# Binder variants against an SseB N-terminal domain-containing protein

The target is an SseB protein N-terminal domain-containing protein from Actinomycetes.

Target sequence: MTNPQLPPVVYLPTGPHDGEATQQADIELRRTPDGRLALLAYSAVDRLVECCGPHQPWILAQTSDLPKLHERQPYEMILLDAEIPEELRHPA

Starting binder, a 94-residue minibinder: LSMREVLKEVLDELAALKEDKEILLADDKETKVTASKRKQGGRPVLIITMDKIWKGKPLQIIYTIYDVKEIDLTIYYALFIMNAFGINKLERLN

In silico complex, binder last:
Amino acid sequence: MTNPQLPPVVYLPTGPHDGEATQQADIELRRTPDGRLALLAYSAVDRLVECCGPHQPWILAQTSDLPKLHERQPYEMILLDAEIPEELRHPA
Amino acid sequence: LSMREVLKEVLDELAALKEDKEILLADDKETKVTASKRKQGGRPVLIITMDKIWKGKPLQIIYTIYDVKEIDLTIYYALFIMNAFGINKLERLN
Repeated sequence: MTNPQLPPVVYLPTGPHDGEATQQADIELRRTPDGRLALLAYSAVDRLVECCGPHQPWILAQTSDLPKLHERQPYEMILLDAEIPEELRHPA
Repeated sequence: LSMREVLKEVLDELAALKEDKEILLADDKETKVTASKRKQGGRPVLIITMDKIWKGKPLQIIYTIYDVKEIDLTIYYALFIMNAFGINKLERLN
């Protein structure tokens, strides 16, 4: 199942998009309580649903592309598989 | 030892401990990497923390492992993300 020759992908929360996962979808960064801007990344879609709720839009990104994303949307942290408080999740 | 072997050895050691501990794996002017055992809400967790100066600004990457079954998968993701941010060598420093 694991293939160490290929970089893994991560699931990145996005804002709403037209039901097509595209490269143009804006990555949804979140502020931590200490004020830092965090990229939340997820190892699997079921982990994303567990942590962000079933209505969280997302796209796939290769881990190798995370520095390029930083150039476009400068984030201060990456948090892997972090849970979002229920009151901050996307509604149905 | 490869980066994978260093991380596995250190995380397995931390998983077997009962007390909290932090092990330093990289420490230079622009990079610090640690692996630690801590408690979150009374639950023991393993944490890999990367602190990096990236493009002149601080960047922190945090991987939290709640279950020892996730160690190998977390190492897999951590290695690729570390390499993406220019971290290519780890060694136990303490």

Every structure and binding effect described here is a computed prediction, with no measurement behind it.

## 1. A84Q

A84Q, in the binder's second helix, leaves predicted binding about the same. The alanine rests against target P67, while the longer glutamine also reaches target T63 and S64. Binder W54 loses its own contact with P67, which may offset the added surface. The starting design remains the parent.

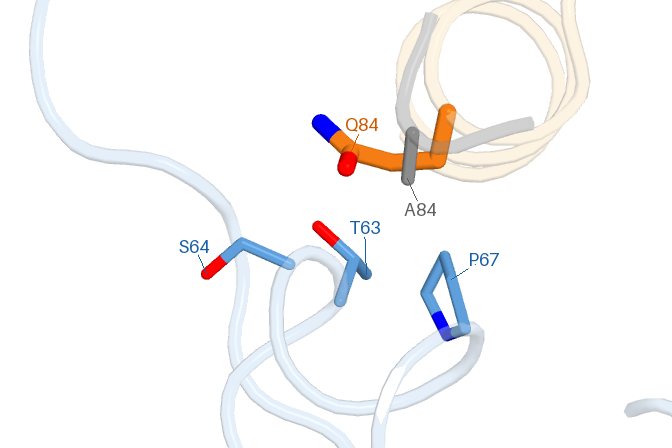
A84Q, with the old side chain in gray, the new one in orange, and target T63, S64 and P67 in blue. Each close-up shows one of several predicted models, with close polar atoms joined by dashes; the text follows the consensus of the predictions, so the two can differ.

## 2. Q60Y

On the binder's fourth strand, Q60Y brings a predicted loss. Glutamine hydrogen-bonds to target R36, whereas tyrosine lies against target R36 and M77. The backbone hydrogen bonds to target E76 and I78 survive, so the strand stays paired. The likely cost is fitting a bulky, rigid ring beside that pairing, and Q60 is retained.

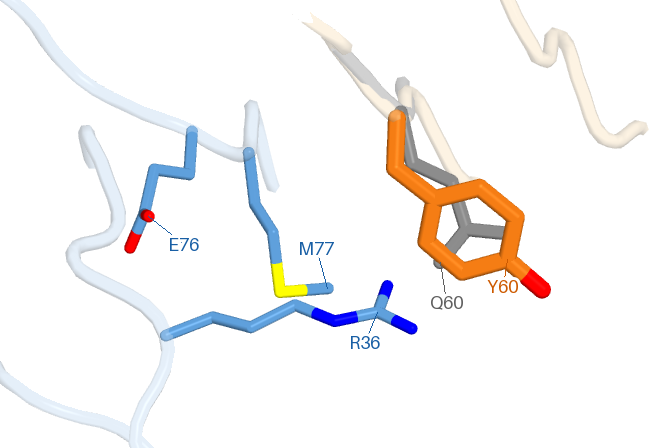
Q60Y beside target R36, E76 and M77.

## 3. F85A

A large predicted loss follows from F85A in the second helix. The phenyl ring covers a hydrophobic patch formed by target L66, P67, Y75 and I78, where alanine makes no lasting contact. Binder Y77, I81 and A84 also lose their packing against target V10, L66 and P67, respectively, suggesting that F85 seats the whole helix. New polar contacts, including a salt bridge from binder R43 to target E83, do not compensate. F85 stays.

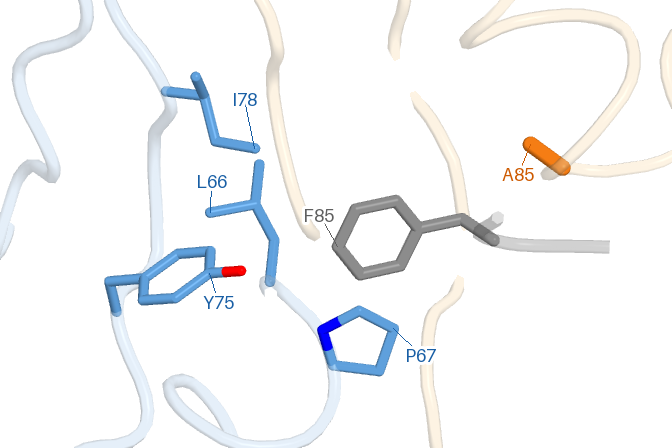
F85A among target L66, P67, Y75 and I78.

## 4. Y63I

Y63I, on the fourth strand, yields a predicted gain and becomes the parent. Both side chains press against target L80, but isoleucine offers the leucine a purely hydrocarbon surface, plausibly sparing the cost of taking a hydroxyl out of water. Small adjustments may also contribute: binder Y66 acquires a hydrogen bond to the backbone of target D81, while binder I81 loses touch with target L66.

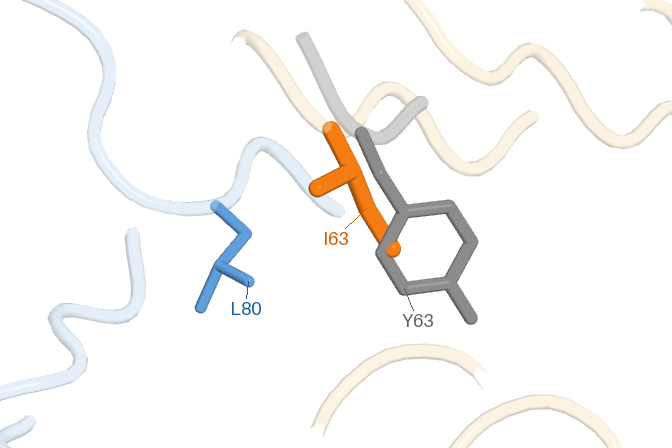
Y63I next to target L80.

## 5. Y77K

The second-helix mutation Y77K results in a predicted loss. Tyrosine packs against target P8, V10 and S43 and hydrogen-bonds to the backbone of V9 and S43. Lysine keeps only S43, through packing and a hydrogen bond, and the bond from binder Y66 to target D81 disappears. A flexible, charged side chain probably suits this partly nonpolar site poorly. The parent is unchanged.

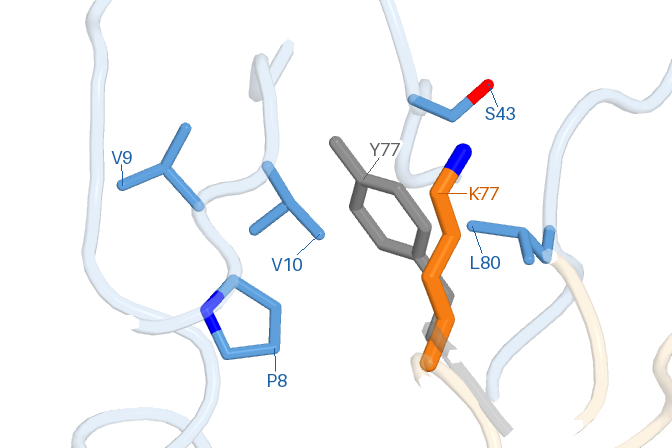
Y77K with target P8, V9, V10, S43 and L80.

## 6. Q60V

Q60V makes no appreciable difference to predicted binding and is not carried forward. Valine gives up the hydrogen bond to target R36, leans on target M77 and preserves the backbone pairing with E76 and I78. The bond to R36 therefore seems dispensable, which points to the ring as the difficulty with tyrosine at this strand position.

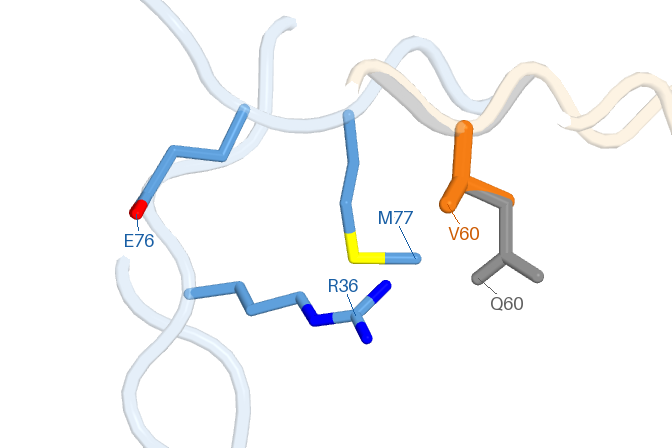
Q60V near target R36, E76 and M77.

## 7. I81Y

With I81Y, in the second helix, the predicted loss is large. The parent's isoleucine touches target T63; tyrosine instead extends to target L66, I78 and L80, and binder Y66 loses its hydrogen bond to target D81. Reaching more residues need not mean fitting better. The ring may crowd the hydrophobic core of the interface while placing a hydroxyl among nonpolar groups. I81 is kept.

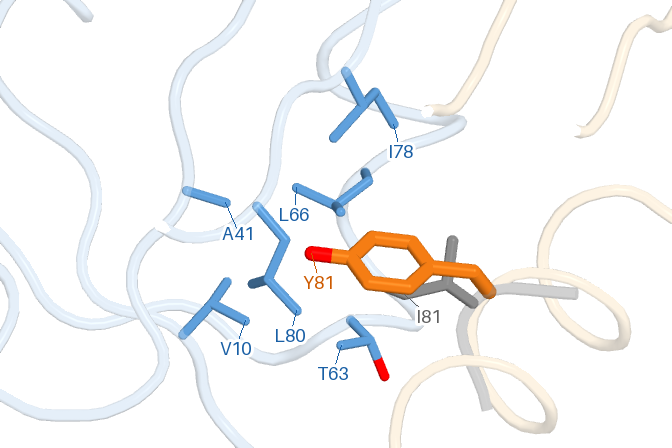
I81Y amid target V10, A41, T63, L66, I78 and L80.

## 8. I63F

I63F is predicted to be neutral, so the parent keeps I63. Phenylalanine meets target L80 as isoleucine does. Binder Y77, I81 and F85 pick up contacts with target L80, L66 and Y75, respectively, while binder Y66 loses its bond to target D81. Since a ring is tolerated at this strand position, the original tyrosine's drawback is more probably its hydroxyl than its size.

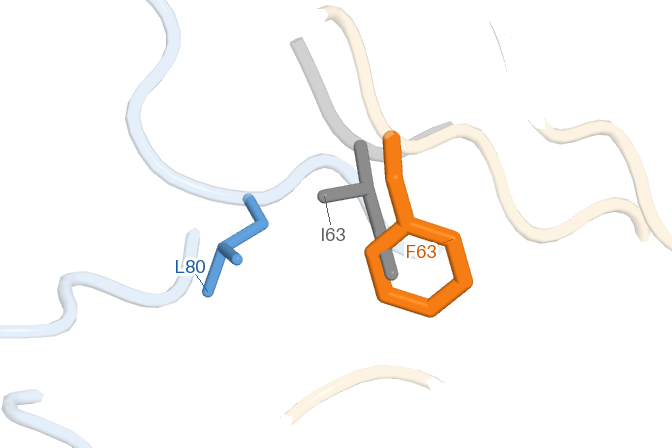
I63F alongside target L80.

## 9. Y77I

Y77I produces a predicted gain. Isoleucine cannot make the tyrosine's hydrogen bonds to the backbone of target V9 and S43, and it no longer touches V10, but it holds P8 and S43 and adds L80. Elsewhere, binder Y66 settles against target R47 and D81, and binder F80 against target T63. A compact hydrophobic side chain appears to let the helix sit more snugly. The new parent carries Y63I/Y77I.

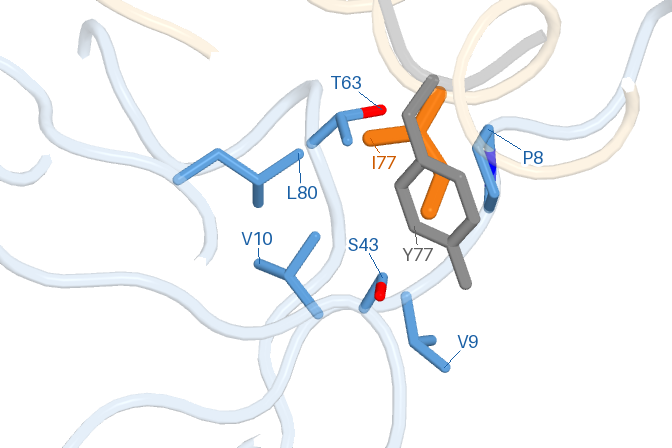
Y77I with target P8, V9, V10, S43, T63 and L80.

## 10. E70K

Reversing a charge in the second helix with E70K has little predicted effect. The glutamate forms a salt bridge with target R47, whereas lysine finds no stable partner. Binder Y66 also loses its hydrogen bond to target D81, and binder F80 its contact with target T63. The salt bridge may be worth little because water competes for both charges. The parent stands.

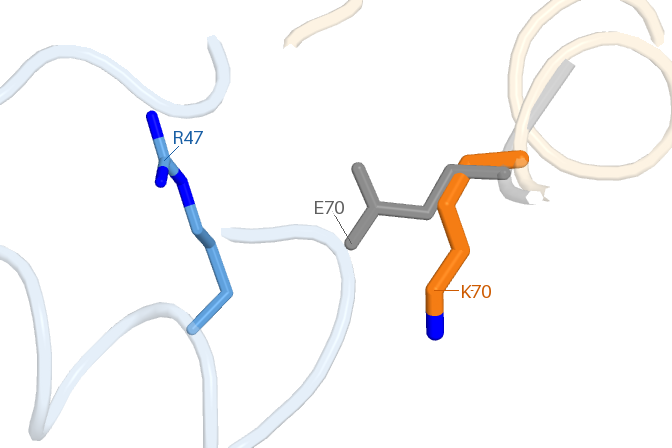
E70K and target R47.

## 11. Y76N

Predicted binding holds steady with Y76N, also in the second helix. The tyrosine ring lies against P8 in the target's N-terminal loop, which asparagine only grazes. Aromatic rings often pair favorably with proline, but this pairing seems to add little. The mutation is not adopted.

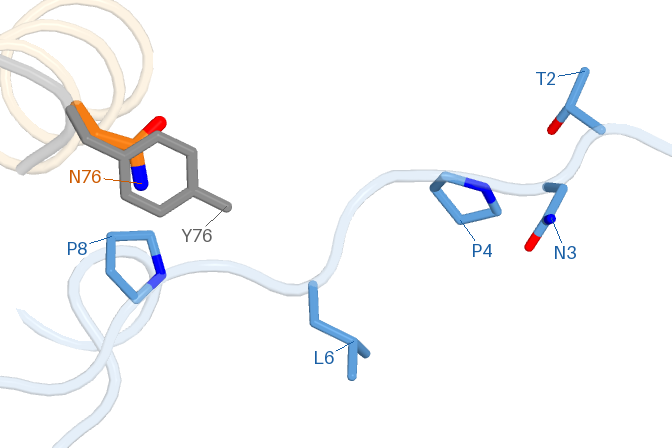
Y76N beside target T2, N3, P4, L6 and P8.

## 12. Y66K

Y66K, in the loop after the fourth strand, gives neither a predicted gain nor a loss. Tyrosine contacts target R47, C51 and D81 and hydrogen-bonds to the D81 backbone. Lysine replaces all of this with a salt bridge to target E83. The two arrangements may be of similar value, or both may be minor. Y66 remains.

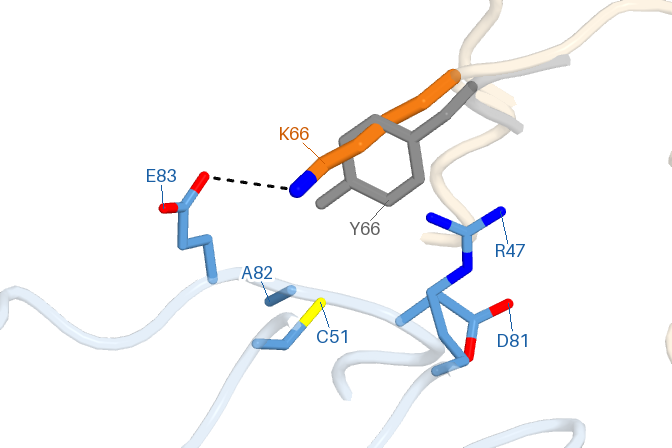
Y66K among target R47, C51, D81, A82 and E83.

## 13. Y76V

The Y76V variant is predicted to bind about as well as the parent, which is retained. Valine is nonpolar but short, and hardly reaches target P8, where the tyrosine rests. Its similarity in outcome to asparagine suggests that polarity matters little at this helix position.

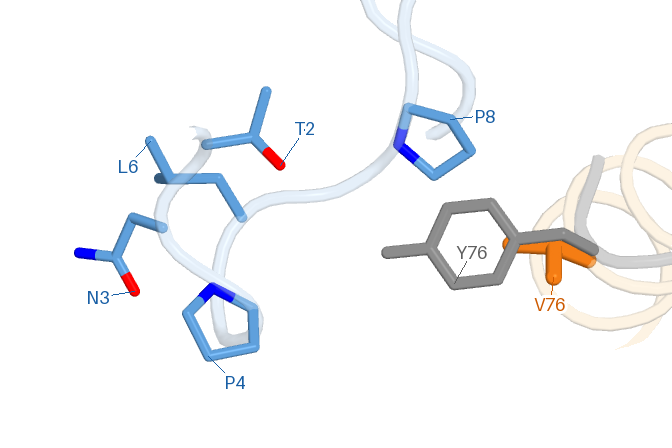
Y76V near target T2, N3, P4, L6 and P8.

## 14. Q60K

No clear change in predicted binding accompanies Q60K. Like valine, lysine exchanges the hydrogen bond to target R36 for packing against target M77, leaving the backbone bonds to E76 and I78 intact. Its flexibility may keep its charge away from the arginine. The position seems to contribute mainly through its backbone, and the parent keeps Q60.

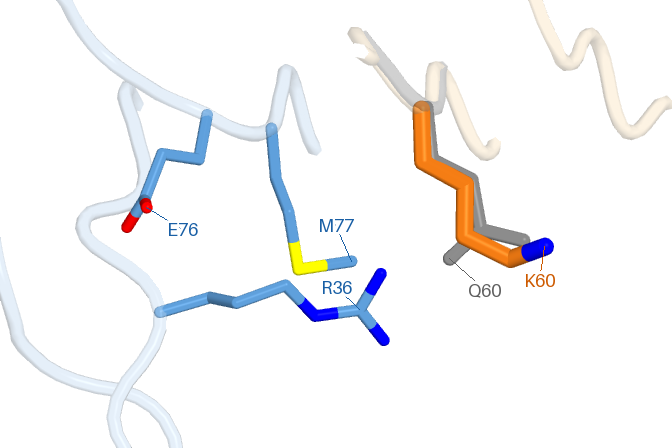
Q60K with target R36, E76 and M77.

## 15. Y76D

Y76D comes out level with the parent in predicted binding and is set aside. Aspartate retains only a trace of the tyrosine's contact with target P8. Burying a carboxylate is usually costly, so the lack of a penalty suggests that this side chain remains exposed to water.

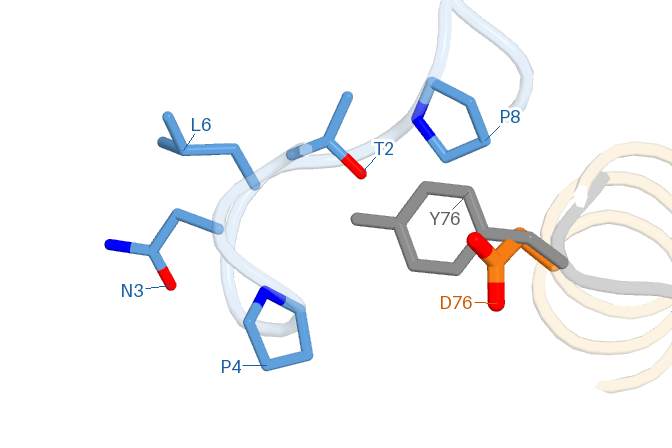
Y76D alongside target T2, N3, P4, L6 and P8.

## 16. L59K

L59K, on the fourth strand, causes a large predicted loss. Leucine nestles against target Y75, E76 and M77, next to the backbone pairing between the two proteins. The variant cannot be placed reliably on the target, so the lysine's contacts are unknown. One reading is that leucine secures and shields this end of the pairing in a way a charged residue cannot. L59 is retained.

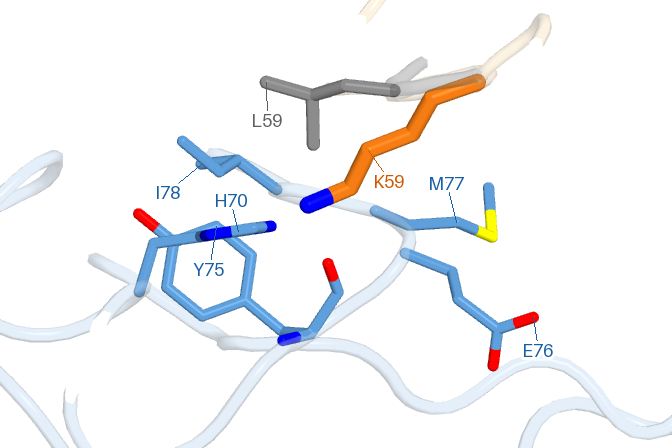
L59K, superimposed on the parent's pose, with target H70, Y75, E76, M77 and I78.

## 17. Y76T

Y76T leaves the binding prediction essentially unchanged. Threonine merely brushes target P8, against which the tyrosine packs. Polar, nonpolar and acidic replacements all give up most of that contact without evident cost, so the position appears peripheral. The parent stays as it is.

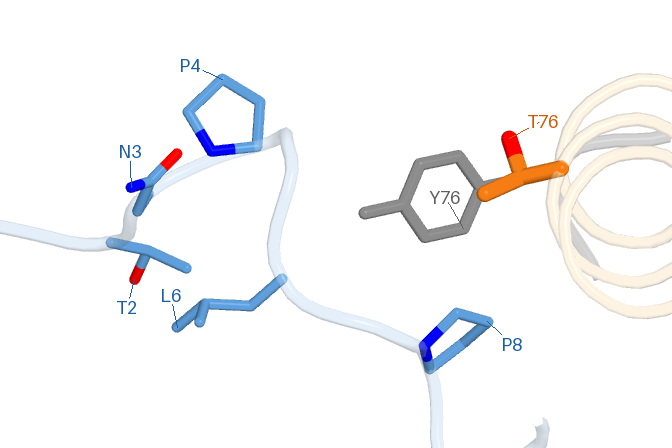
Y76T next to target T2, N3, P4, L6 and P8.

## 18. I63R

For I63R the result is a large predicted loss, and the mutation is discarded. Isoleucine sits against target L80, but the arginine variant has no dependable bound structure from which to read contacts. A guanidinium group is expensive to strip of water and would probably face hydrophobic surface here. That interpretation agrees with the preference for isoleucine or phenylalanine over tyrosine.

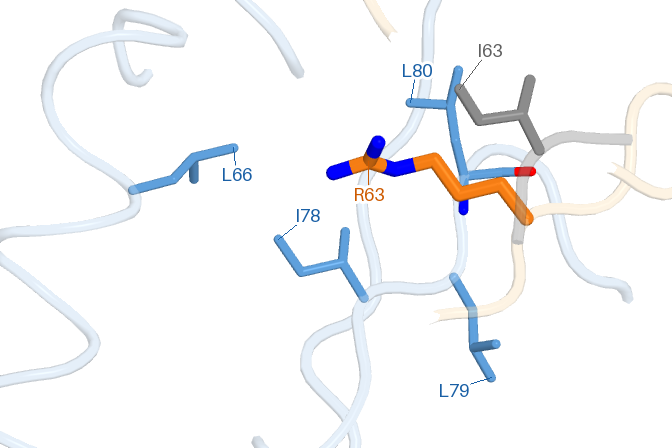
I63R, overlaid on the parent's pose, with target L66, I78, L79 and L80.

## The resulting design and the target's preferences

The best design in the series is Y63I/Y77I. It shows a large predicted gain over the starting binder, and its interface is modelled with confidence.

Final sequence: LSMREVLKEVLDELAALKEDKEILLADDKETKVTASKRKQGGRPVLIITMDKIWKGKPLQIIITIYDVKEIDLTIYIALFIMNAFGINKLERLN

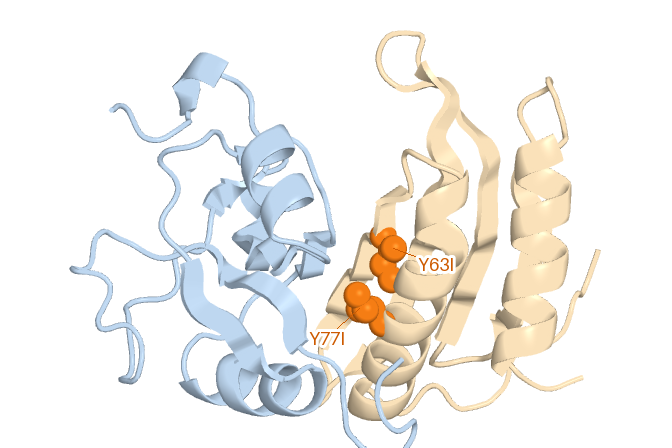
The whole final complex, with the target in pale blue, the binder in pale orange and the side chains of Y63I/Y77I as orange spheres.

The predictions favor a binder that pairs a strand with the target and covers the adjoining hydrophobic surface with a helix. The backbones of binder Q60, I62 and T64 hydrogen-bond along target E76, I78 and L80. On this strand, the favored side chains are leucine at 59, against target Y75 to M77, and a fully nonpolar residue at 63, either isoleucine or phenylalanine, against target L80. Binder I61 and I62 also pack here, although no variant tests them.

On the helix, the predictions favor the large ring of F85 over target L66, P67 and I78, together with compact isoleucines at 77, facing target P8, S43 and L80, and at 81, facing target T63 and L66. Binder positions 66, 70, 76 and 84 tolerate the replacements tried without improving, and position 60 accepts glutamine, valine or lysine.

The changes to avoid are a positive charge at binder 59, 63 or 77, tyrosine at 60, 63 or 81, and truncation of F85. Across these variants, predicted binding depends more on nonpolar side chains of suitable size than on any single side-chain hydrogen bond or salt bridge.